# Antibody Fv designs against bacterial leucine–tRNA ligase

Target, bacterial leucine–tRNA ligase (possibly a single domain): MLVPIVPHVTEELWQLLGHQNLASDMSWPEFDPAIASEEEMTIVVQINGKLRSRMTVPVDESEEKIKADALADEKIKSMTAGMQIKKVIYVPKKLVNIVVTLSES

Starting Fv, with heavy (HC) and light (LC) chains each numbered sequentially: VH: EVQLVESGGGVVQPGRSLRLSCAASGFTFSDYDMHWVRQAPGKGPEWVAVIEYDRGEKHSADSVKGRFTISRDNSFNTLYLQMNSLGPEDTAVYYCARYNNNYYELSEDNPRFFWGQGTLVTVSS VL: QSVLTQPPSVSGAPGQRVTISCTGSSSDSLNGLLIHWYQQLPGRAPKLLIFDNDVRPSGVPDRFSGSKSGTSASLAITGLQTEDEAYYYCQSEDEDGDGLVFGGGTKVTVL

Predicted starting complex, target first:
């Protein structure tokens, strides 16, 4: 039996947001033949284990960027508004699961 | 050991109602989404309804919407399906199924889905 | 019609390998979905063989395996045995994540 152990999402989220501003690195709208030739994959984005969105990323994309992109997804941001993110779990080539609870307020 | 035991099936006349139960044991029932899935004779499985563990949101197939209501009682670890206005097209084996939302517990021993053995509902005049 | 398409039947001799495909209505329809596989013996409930594309639950023989590439999923049975004669179904969540979608099923016949 394999039981994954994932660190607390809050710390991972803070590290990801502190290290990367990926939106500022891209020109809009621009075709790049090198990017167009890159292999891509579509992965499931879950909230509390339920399919809520999808995203397409390069097959060799880093775990850090994939988690950050999942959290930046507009549908995900909308659905997690007012919630506390407990964990963000990446399963390579399959899914990102965002574990949330309601915030007290 | 995870167990799901459906009951409440039987033979009923068209237009009547029936309530199915699914008794759950061997896991923390309140942590899981629960589904009903049915299989008519000679056909493949057909999804019927879900009740979500966290906010209790319910969704159902268009074929049963307005007639069937899924519900749960977490105090008694029981899932229900209230079936009203039954017709011949509702004849099937009805299964309850557990969906494992919790990735930390997801494993070869605690898989994405666990199914009961089903209860037969026959709608016949 | 089912969103997931399977061949209606496949056959093989004992000891052979058979595969069952599961495809969506378009070339991209399985992107971002997790595919599960069930075996159903006559008169029995469906039994989960593979979940999340390629994970085998405990108690399922290792001759069953699953895979998914971007547009299709496949169940493989190696070392085919007579008890493998059954219906096999693929299944996913629907696109909204609210419900479940099943393939139409494939009958495996052992010759």
């Amino acid at each position: 039996m394999l039981v994954p152990i994932v660190p607390h999402v809050t710390e991972e989220l803070w590290q990801l947001l502190g290290h990367q501003n990926l939106a500022s690195d891209m020109s809009w709208p621009e075709f790049d033949p090198a990017i167009a030739s890159e292999e891509e994959m579509t992965i499931v984005v879950q909230i509390n284990g339920k399919l809520r969105s999808r995203m397409t990323v390069p097959v060799d994309e880093s775990e850090e960027k994939i988690k950050a992109d999942a959290l930046a997804d507009e549908k995900i941001k909308s659905m997690t508004a007012g919630m506390q993110i407990k964990k963000v779990i990446y399963v390579p080539k399959k899914l990102v699961n965002i574990v949330v609870t309601l915030s007290e307020s | 050991e995870v167990q799901l035991v459906e009951s409440g099936g039987g033979v009923v006349q068209p237009g009547r109602s029936l309530r199915l139960s699914c008794a759950a044991s061997g896991f923390t029932f309140s942590d899981y989404d629960m589904h009903w899935v049915r299989q008519a004779p000679g056909k493949g499985p057909e999804w019927v309804a879900v009740i979500e563990y966290d906010r209790g949101e319910k969704h159902s197939a268009d074929s049963v919407k307005g007639r069937f209501t899924i519900s749960r009682d977490n105090s008694f670890n029981t899932l229900y399906l209230q079936m009203n206005s039954l017709g011949p097209e509702d004849t099937a084996v009805y299964y309850c199924a557990r969906y494992n939302n919790n990735y930390y517990e997801l494993s070869e021993d605690n898989p994405r889905f666990f199914w009961g053995q089903g209860t037969l509902v026959t709608v016949s005049s | 019609q089912s969103v997931l398409t399977q061949p209606p039947s496949v056959s093989g001799a004992p000891g052979q390998r058979v595969t069952i495909s599961c495809t969506g209505s378009s070339s991209d329809s399985l992107n971002g979905l997790l595919i599960h596989w069930y075996q159903q013996l006559p008169g029995r409930a469906p039994k989960l063989l593979i979940f999340d594309n390629d994970v085998r639950p405990s108690g399922v023989p290792d001759r069953f395996s699953g895979s998914k590439s971007g547009t299709s999923a496949s169940l493989a049975i190696t070392g085919l045995q007579t008890e493998d004669e059954a219906y096999y179904y693929c299944q996913s969540e629907d696109e909204d994540g609210d419900g479940l979608v099943f393939g139409g099923g494939t009958k495996v016949t052992v010759l």

All structures, and all verdicts on whether binding rose, fell or held, were computed rather than measured.

## 1. HC Y103I and LC N31A

With HC Y103I and LC N31A made together, recognition of the target was predicted to improve. In CDR-H3, HC Y103 had rested against target I89 and V91, and the smaller isoleucine kept the hydrophobic contact with I89. In CDR-L1, LC A31 still lay against target T42 and added a backbone hydrogen bond to target R54, which LC L33 now also contacted. Trimming LC N31 may have let that loop settle closer, though neither mutation was isolated. Both were carried forward.

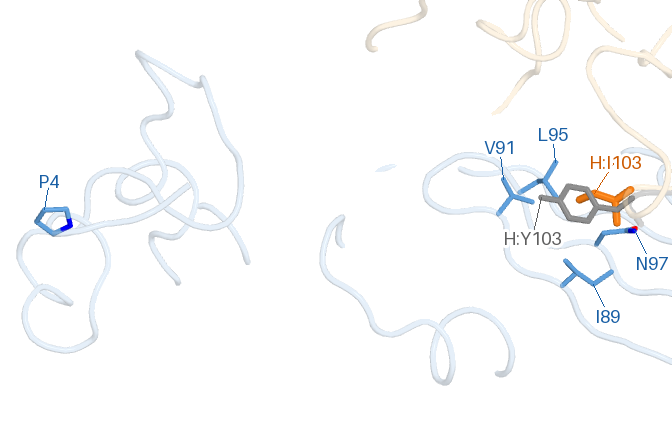
HC Y103I near target I89, V91, L95 and N97, with the old side chain gray, the new one orange and target residues blue. Dashes in these pictures mark polar contacts in a single prediction; a bond that most other predictions lack is treated as absent in the text.

## 2. HC R112K

Under HC R112K, predicted affinity went down relative to the best design so far. The CDR-H3 arginine had grazed target Q46, G49 and L95, whereas lysine brushed only G49 and the Fv adopted a different pose. Since the charge was conserved, arginine's reach or broad guanidinium group may have helped position the loop. The mutation was dropped.

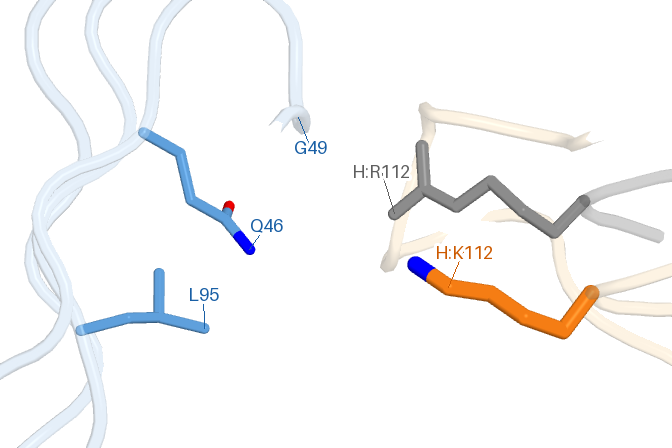
HC R112K beside target Q46, G49 and L95.

## 3. HC Y99Q and HC I103Y

In the presence of HC Y99Q and HC I103Y, modelled binding appeared greatly diminished. HC Y99 had hydrogen-bonded to the backbone of target G49 and leaned against target K50, while HC I103 met target I89. The mutant could not be placed reliably on the target. Tyrosine at HC 103 had been compatible with the starting interface, so losing the HC Y99 ring was the likelier cause. Neither mutation was kept.

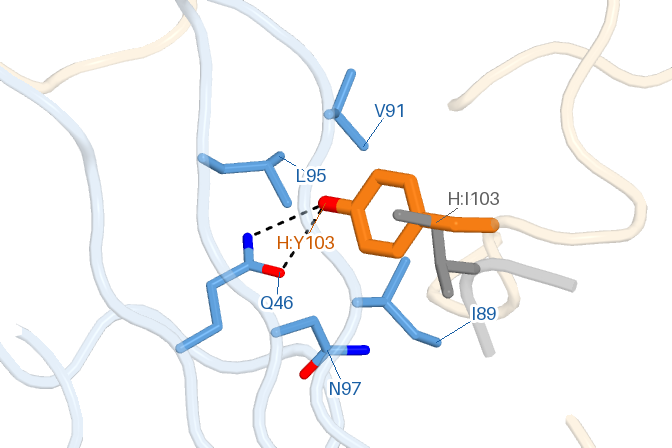
HC I103Y with target Q46, I89, V91, L95 and N97.

## 4. HC D33E and LC D96Y

Once HC D33E and LC D96Y were introduced, predicted recognition deteriorated sharply. HC D33, in CDR-H1, had formed a salt bridge with target K50, and LC D96, in CDR-L3, had sat at the fringe of target L51 and R52. No dependable pose emerged. A longer acid may have misaligned the bridge, or tyrosine may have suited the basic surroundings less than aspartate. Both were discarded.

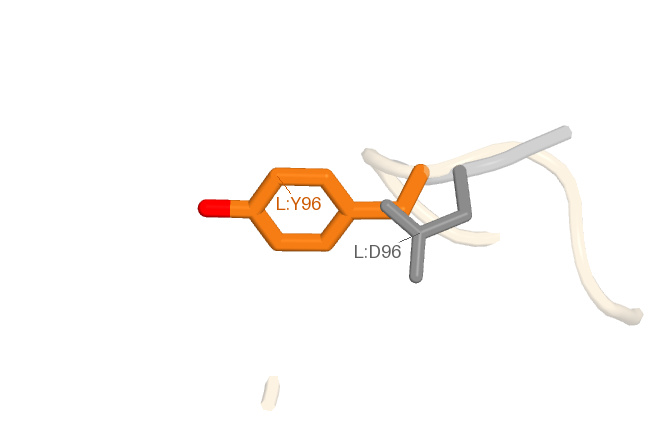
LC D96Y, with the mutant laid onto the earlier pose and no target residue close enough to draw.

## 5. HC D54F

Under HC D54F, computed affinity went up substantially. The CDR-H2 aspartate had only skimmed target N48, but phenylalanine nestled against target M83, V100, T101 and L102. This largely nonpolar patch offered a carboxylate little, and covering it with an aromatic ring probably drove the gain. Elsewhere, HC E52 closed against target K50, LC S29 made a backbone hydrogen bond to target R54, and LC L34 met target K94. The mutant became the best design so far.

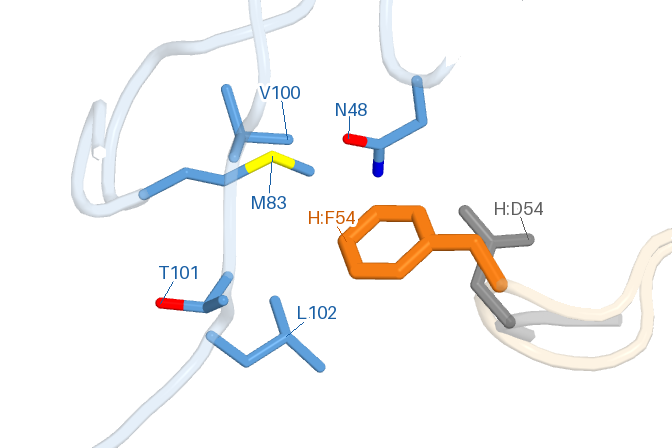
HC D54F among target N48, M83, V100, T101 and L102.

## 6. HC N101G and HC Y104P

In the presence of HC N101G and HC Y104P, predicted binding appeared much weaker. HC N101 had hydrogen-bonded to the backbone of target N48; glycine, lacking that side chain, made a backbone bond to target N97 instead. Proline kept the contact HC Y104 had with target I89 but not that with K87. HC D33 and HC Y99 also stopped pressing against target K50, suggesting a disturbance beyond the two CDR-H3 sites. The pair was rejected.

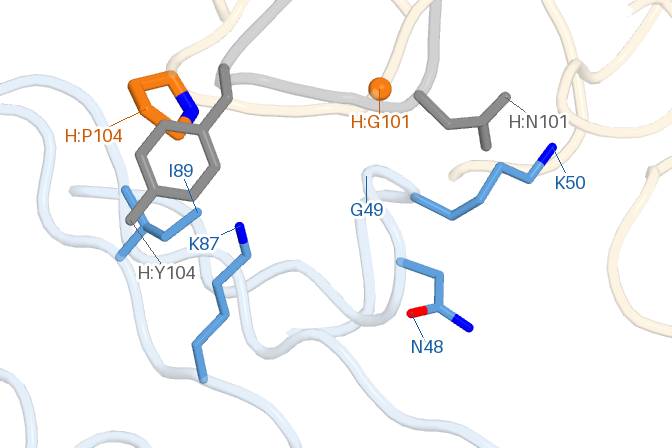
HC N101G and HC Y104P with target N48, G49, K50, K87 and I89.

## 7. LC D98G

With LC D98G, recognition was expected to deteriorate. The CDR-L3 aspartate had formed a salt bridge with target R52, while glycine merely brushed target K50. LC L34 also lost contact with target K94. Removing the arginine's charge partner was the simplest explanation, and the aspartate stayed.

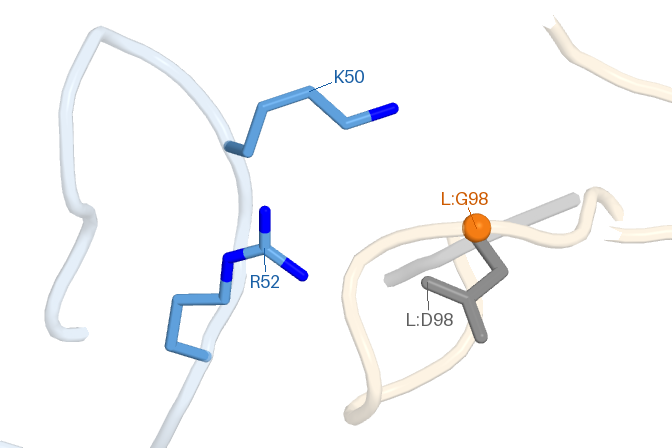
LC D98G near target K50 and R52.

## 8. LC D28E and LC D52E

Under LC D28E and LC D52E, predicted affinity fell. LC 28 remained marginal to target R54, LC 52 in CDR-L2 kept its backbone hydrogen bond to target K94, and HC I103 gained contact with target N97. These contacts did not explain the decline. Both aspartates were retained.

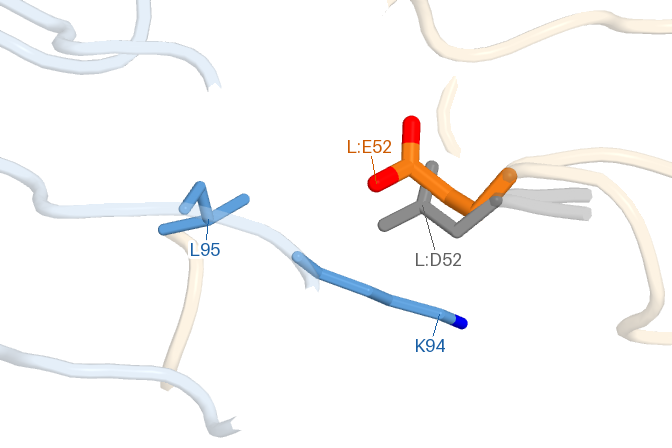
LC D52E beside target K94 and L95.

## 9. LC G32I and LC D98N

In the presence of LC G32I and LC D98N, computed binding appeared severely reduced. LC G32 had lain lightly against target T42, I43, V44 and K94. Isoleucine made no lasting contact, and neighboring LC A31 lost its backbone bond to target R54, perhaps because the branched side chain reshaped CDR-L1. LC N98 only grazed target K50 and R52, since a neutral amide could not sustain the salt bridge. Either change could have contributed, and neither was kept.

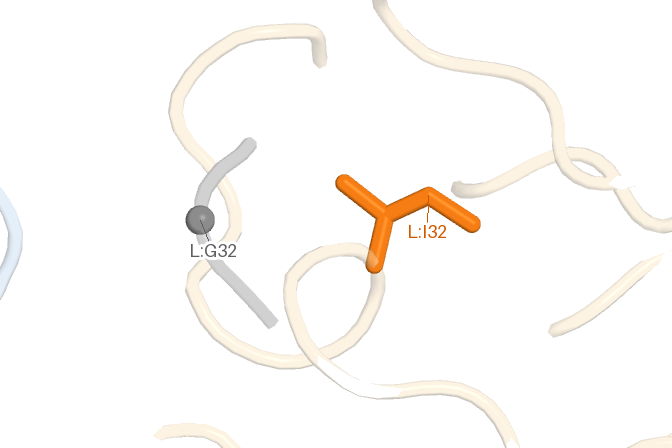
LC G32I, with the earlier binder laid onto the new pose and no target residue close enough to draw.

## 10. HC R55L

After HC R55L, predicted recognition continued essentially unaltered. Both arginine and leucine rested against target L102, suggesting that this CDR-H2 contact relied on aliphatic carbons rather than charge. The best design so far kept its arginine.

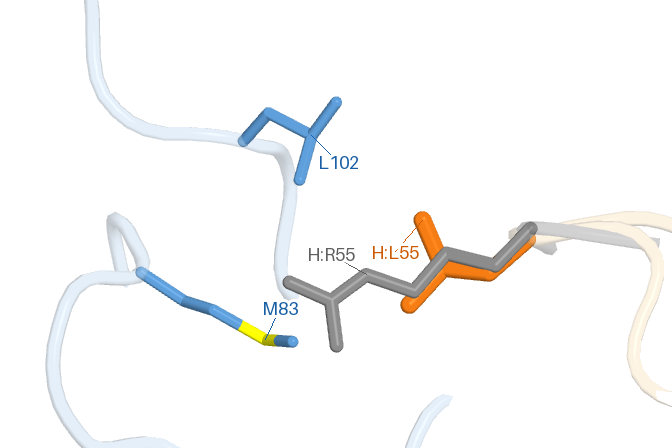
HC R55L with target M83 and L102.

## 11. LC G97L

Under LC G97L, modelled affinity dropped. The CDR-L3 glycine had skirted target K50, L51 and R52, but leucine found no stable contact. LC E93 and LC E95 moved against target L51, and LC D98 gained a backbone bond to target K50. However, HC D33 lost its salt bridge and packing with K50, and HC Y99 lost its contact there too. The added bulk apparently rearranged the loop at the heavy chain's expense, and the glycine was retained.

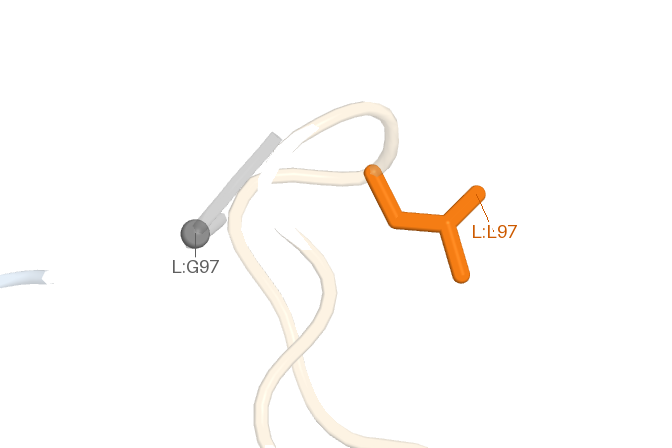
LC G97L, with the previous binder placed on the new pose and no target residue within drawing range.

## 12. HC Y104P and LC E93D

In the presence of HC Y104P and LC E93D, predicted binding appeared enhanced. Proline again kept target I89 and gave up K87, while HC I103 traded target V91 for N97. LC 93 only brushed target L51 with either acid. Proline may have stiffened CDR-H3 usefully, but the credit could not be divided. Its tolerance here pointed to HC N101G as the likelier problem in mutant 6. Both mutations were carried forward.

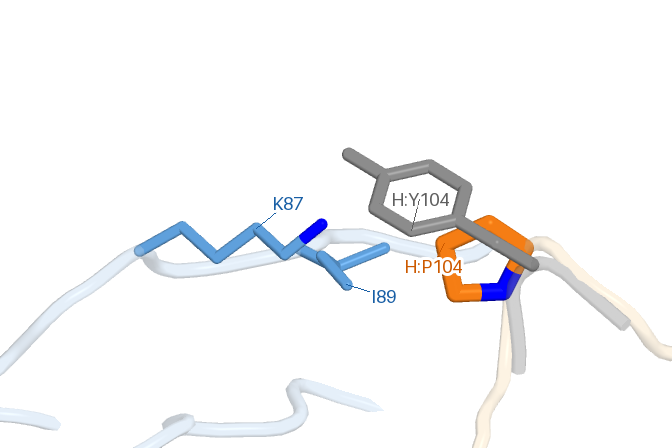
HC Y104P next to target K87 and I89.

## 13. HC F54Y and HC Y99S

With HC F54Y and HC Y99S made, recognition was predicted to deteriorate markedly. HC Y54 kept only target M83 from the phenylalanine's patch, possibly because its hydroxyl fitted poorly there. HC S99 lost the tyrosine's hydrogen bond and packing with target G49. The pose shifted, separating HC R55 from target L102 and HC I103 from target I89. HC Y53 gained a hydrogen bond to target N48, while HC N101 exchanged its bond to that residue's backbone for simple contact. Neither mutation was isolated or kept.

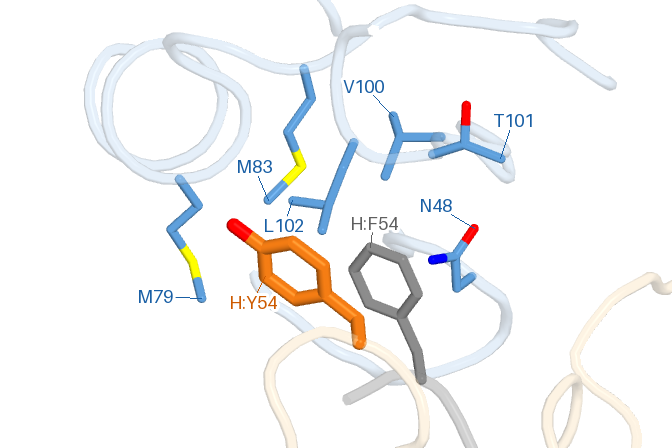
HC F54Y with target N48, M79, M83, V100, T101 and L102.

## 14. HC R55L and HC I103Y

Under HC R55L and HC I103Y, computed affinity went down. HC L55 kept the contact with target L102. HC I103 had met target I89, L95 and N97, whereas tyrosine reached V91 in place of N97, and LC S29 lost its backbone bond to target R54. Because HC R55L alone had been about neutral earlier, tyrosine was the likelier liability, consistent with a site suited to a compact hydrophobe. Both were dropped.

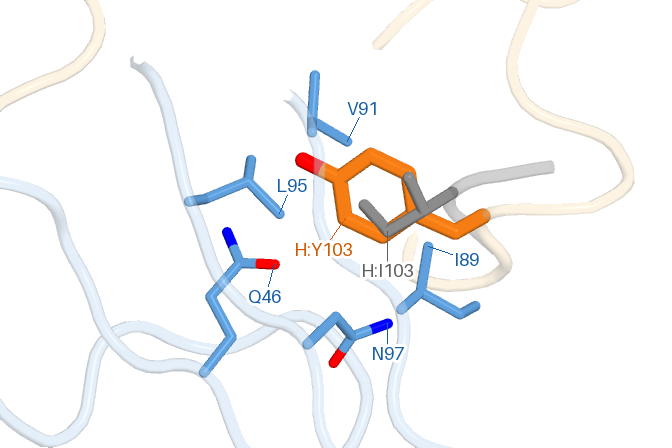
HC I103Y alongside target Q46, I89, V91, L95 and N97.

## 15. LC G97W

In the presence of LC G97W, predicted binding appeared greatly diminished. Tryptophan made no persistent contact where glycine had bordered target K50, L51 and R52, and HC D33 no longer lay against K50. As with leucine, the loop seemed unable to accommodate bulk without disturbing that lysine's partners. The mutation was rejected.

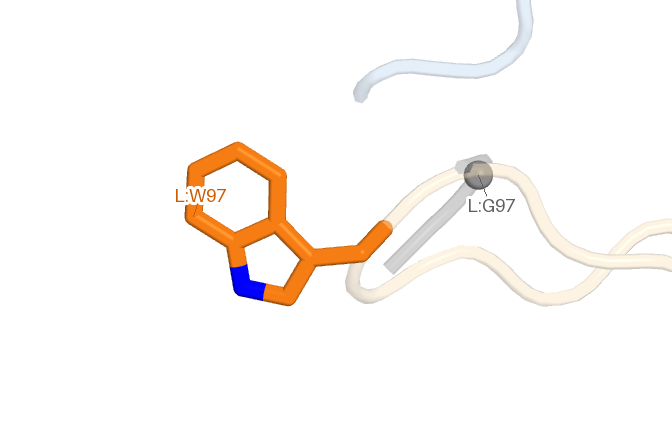
LC G97W, with the earlier binder overlaid on the new pose and no target residue near enough to show.

## Final design and what the target wants

The best design overall was mutant 12, carrying HC D54F, Y103I and Y104P with LC N31A and E93D. It had a confidently modelled interface and was predicted to bind far better than the starting Fv.

Final sequence: VH: EVQLVESGGGVVQPGRSLRLSCAASGFTFSDYDMHWVRQAPGKGPEWVAVIEYFRGEKHSADSVKGRFTISRDNSFNTLYLQMNSLGPEDTAVYYCARYNNNIPELSEDNPRFFWGQGTLVTVSS VL: QSVLTQPPSVSGAPGQRVTISCTGSSSDSLAGLLIHWYQQLPGRAPKLLIFDNDVRPSGVPDRFSGSKSGTSASLAITGLQTEDEAYYYCQSDDEDGDGLVFGGGTKVTVL

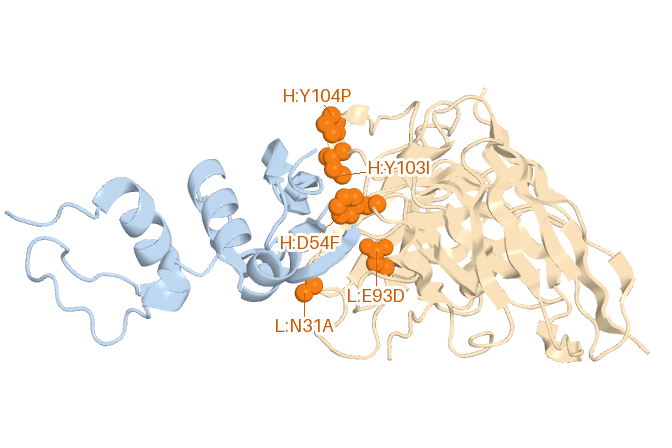
The final complex, with the target pale blue, the binder pale orange and side chains that differ from the start shown as orange spheres.

The predictions favored acids facing the target's basic residues: HC D33 at K50, HC E52 at K50 and R52, LC D98 at R52, and LC D54 at K94. They favored nonpolar side chains on its hydrophobic patches, above all HC F54 against M83, V100, T101 and L102, and also HC I103 against I89 and L95, with HC P104 alongside. HC Y99 and HC N101 supplied hydrogen bonds to the target backbone at G49 and N48, while CDR-L1, with a small residue at LC 31, bonded through its own backbone to target R54. HC 55 accepted arginine or leucine.

The predictions disfavored bulk at LC G97, loss of the LC D98 charge and lysine at HC 112. On weaker evidence from paired mutations, they also argued against replacing HC Y99, HC N101 or LC G32, placing tyrosine at HC 54, HC 103 or LC 96, and lengthening the aspartates at HC 33, LC 28 or LC 52.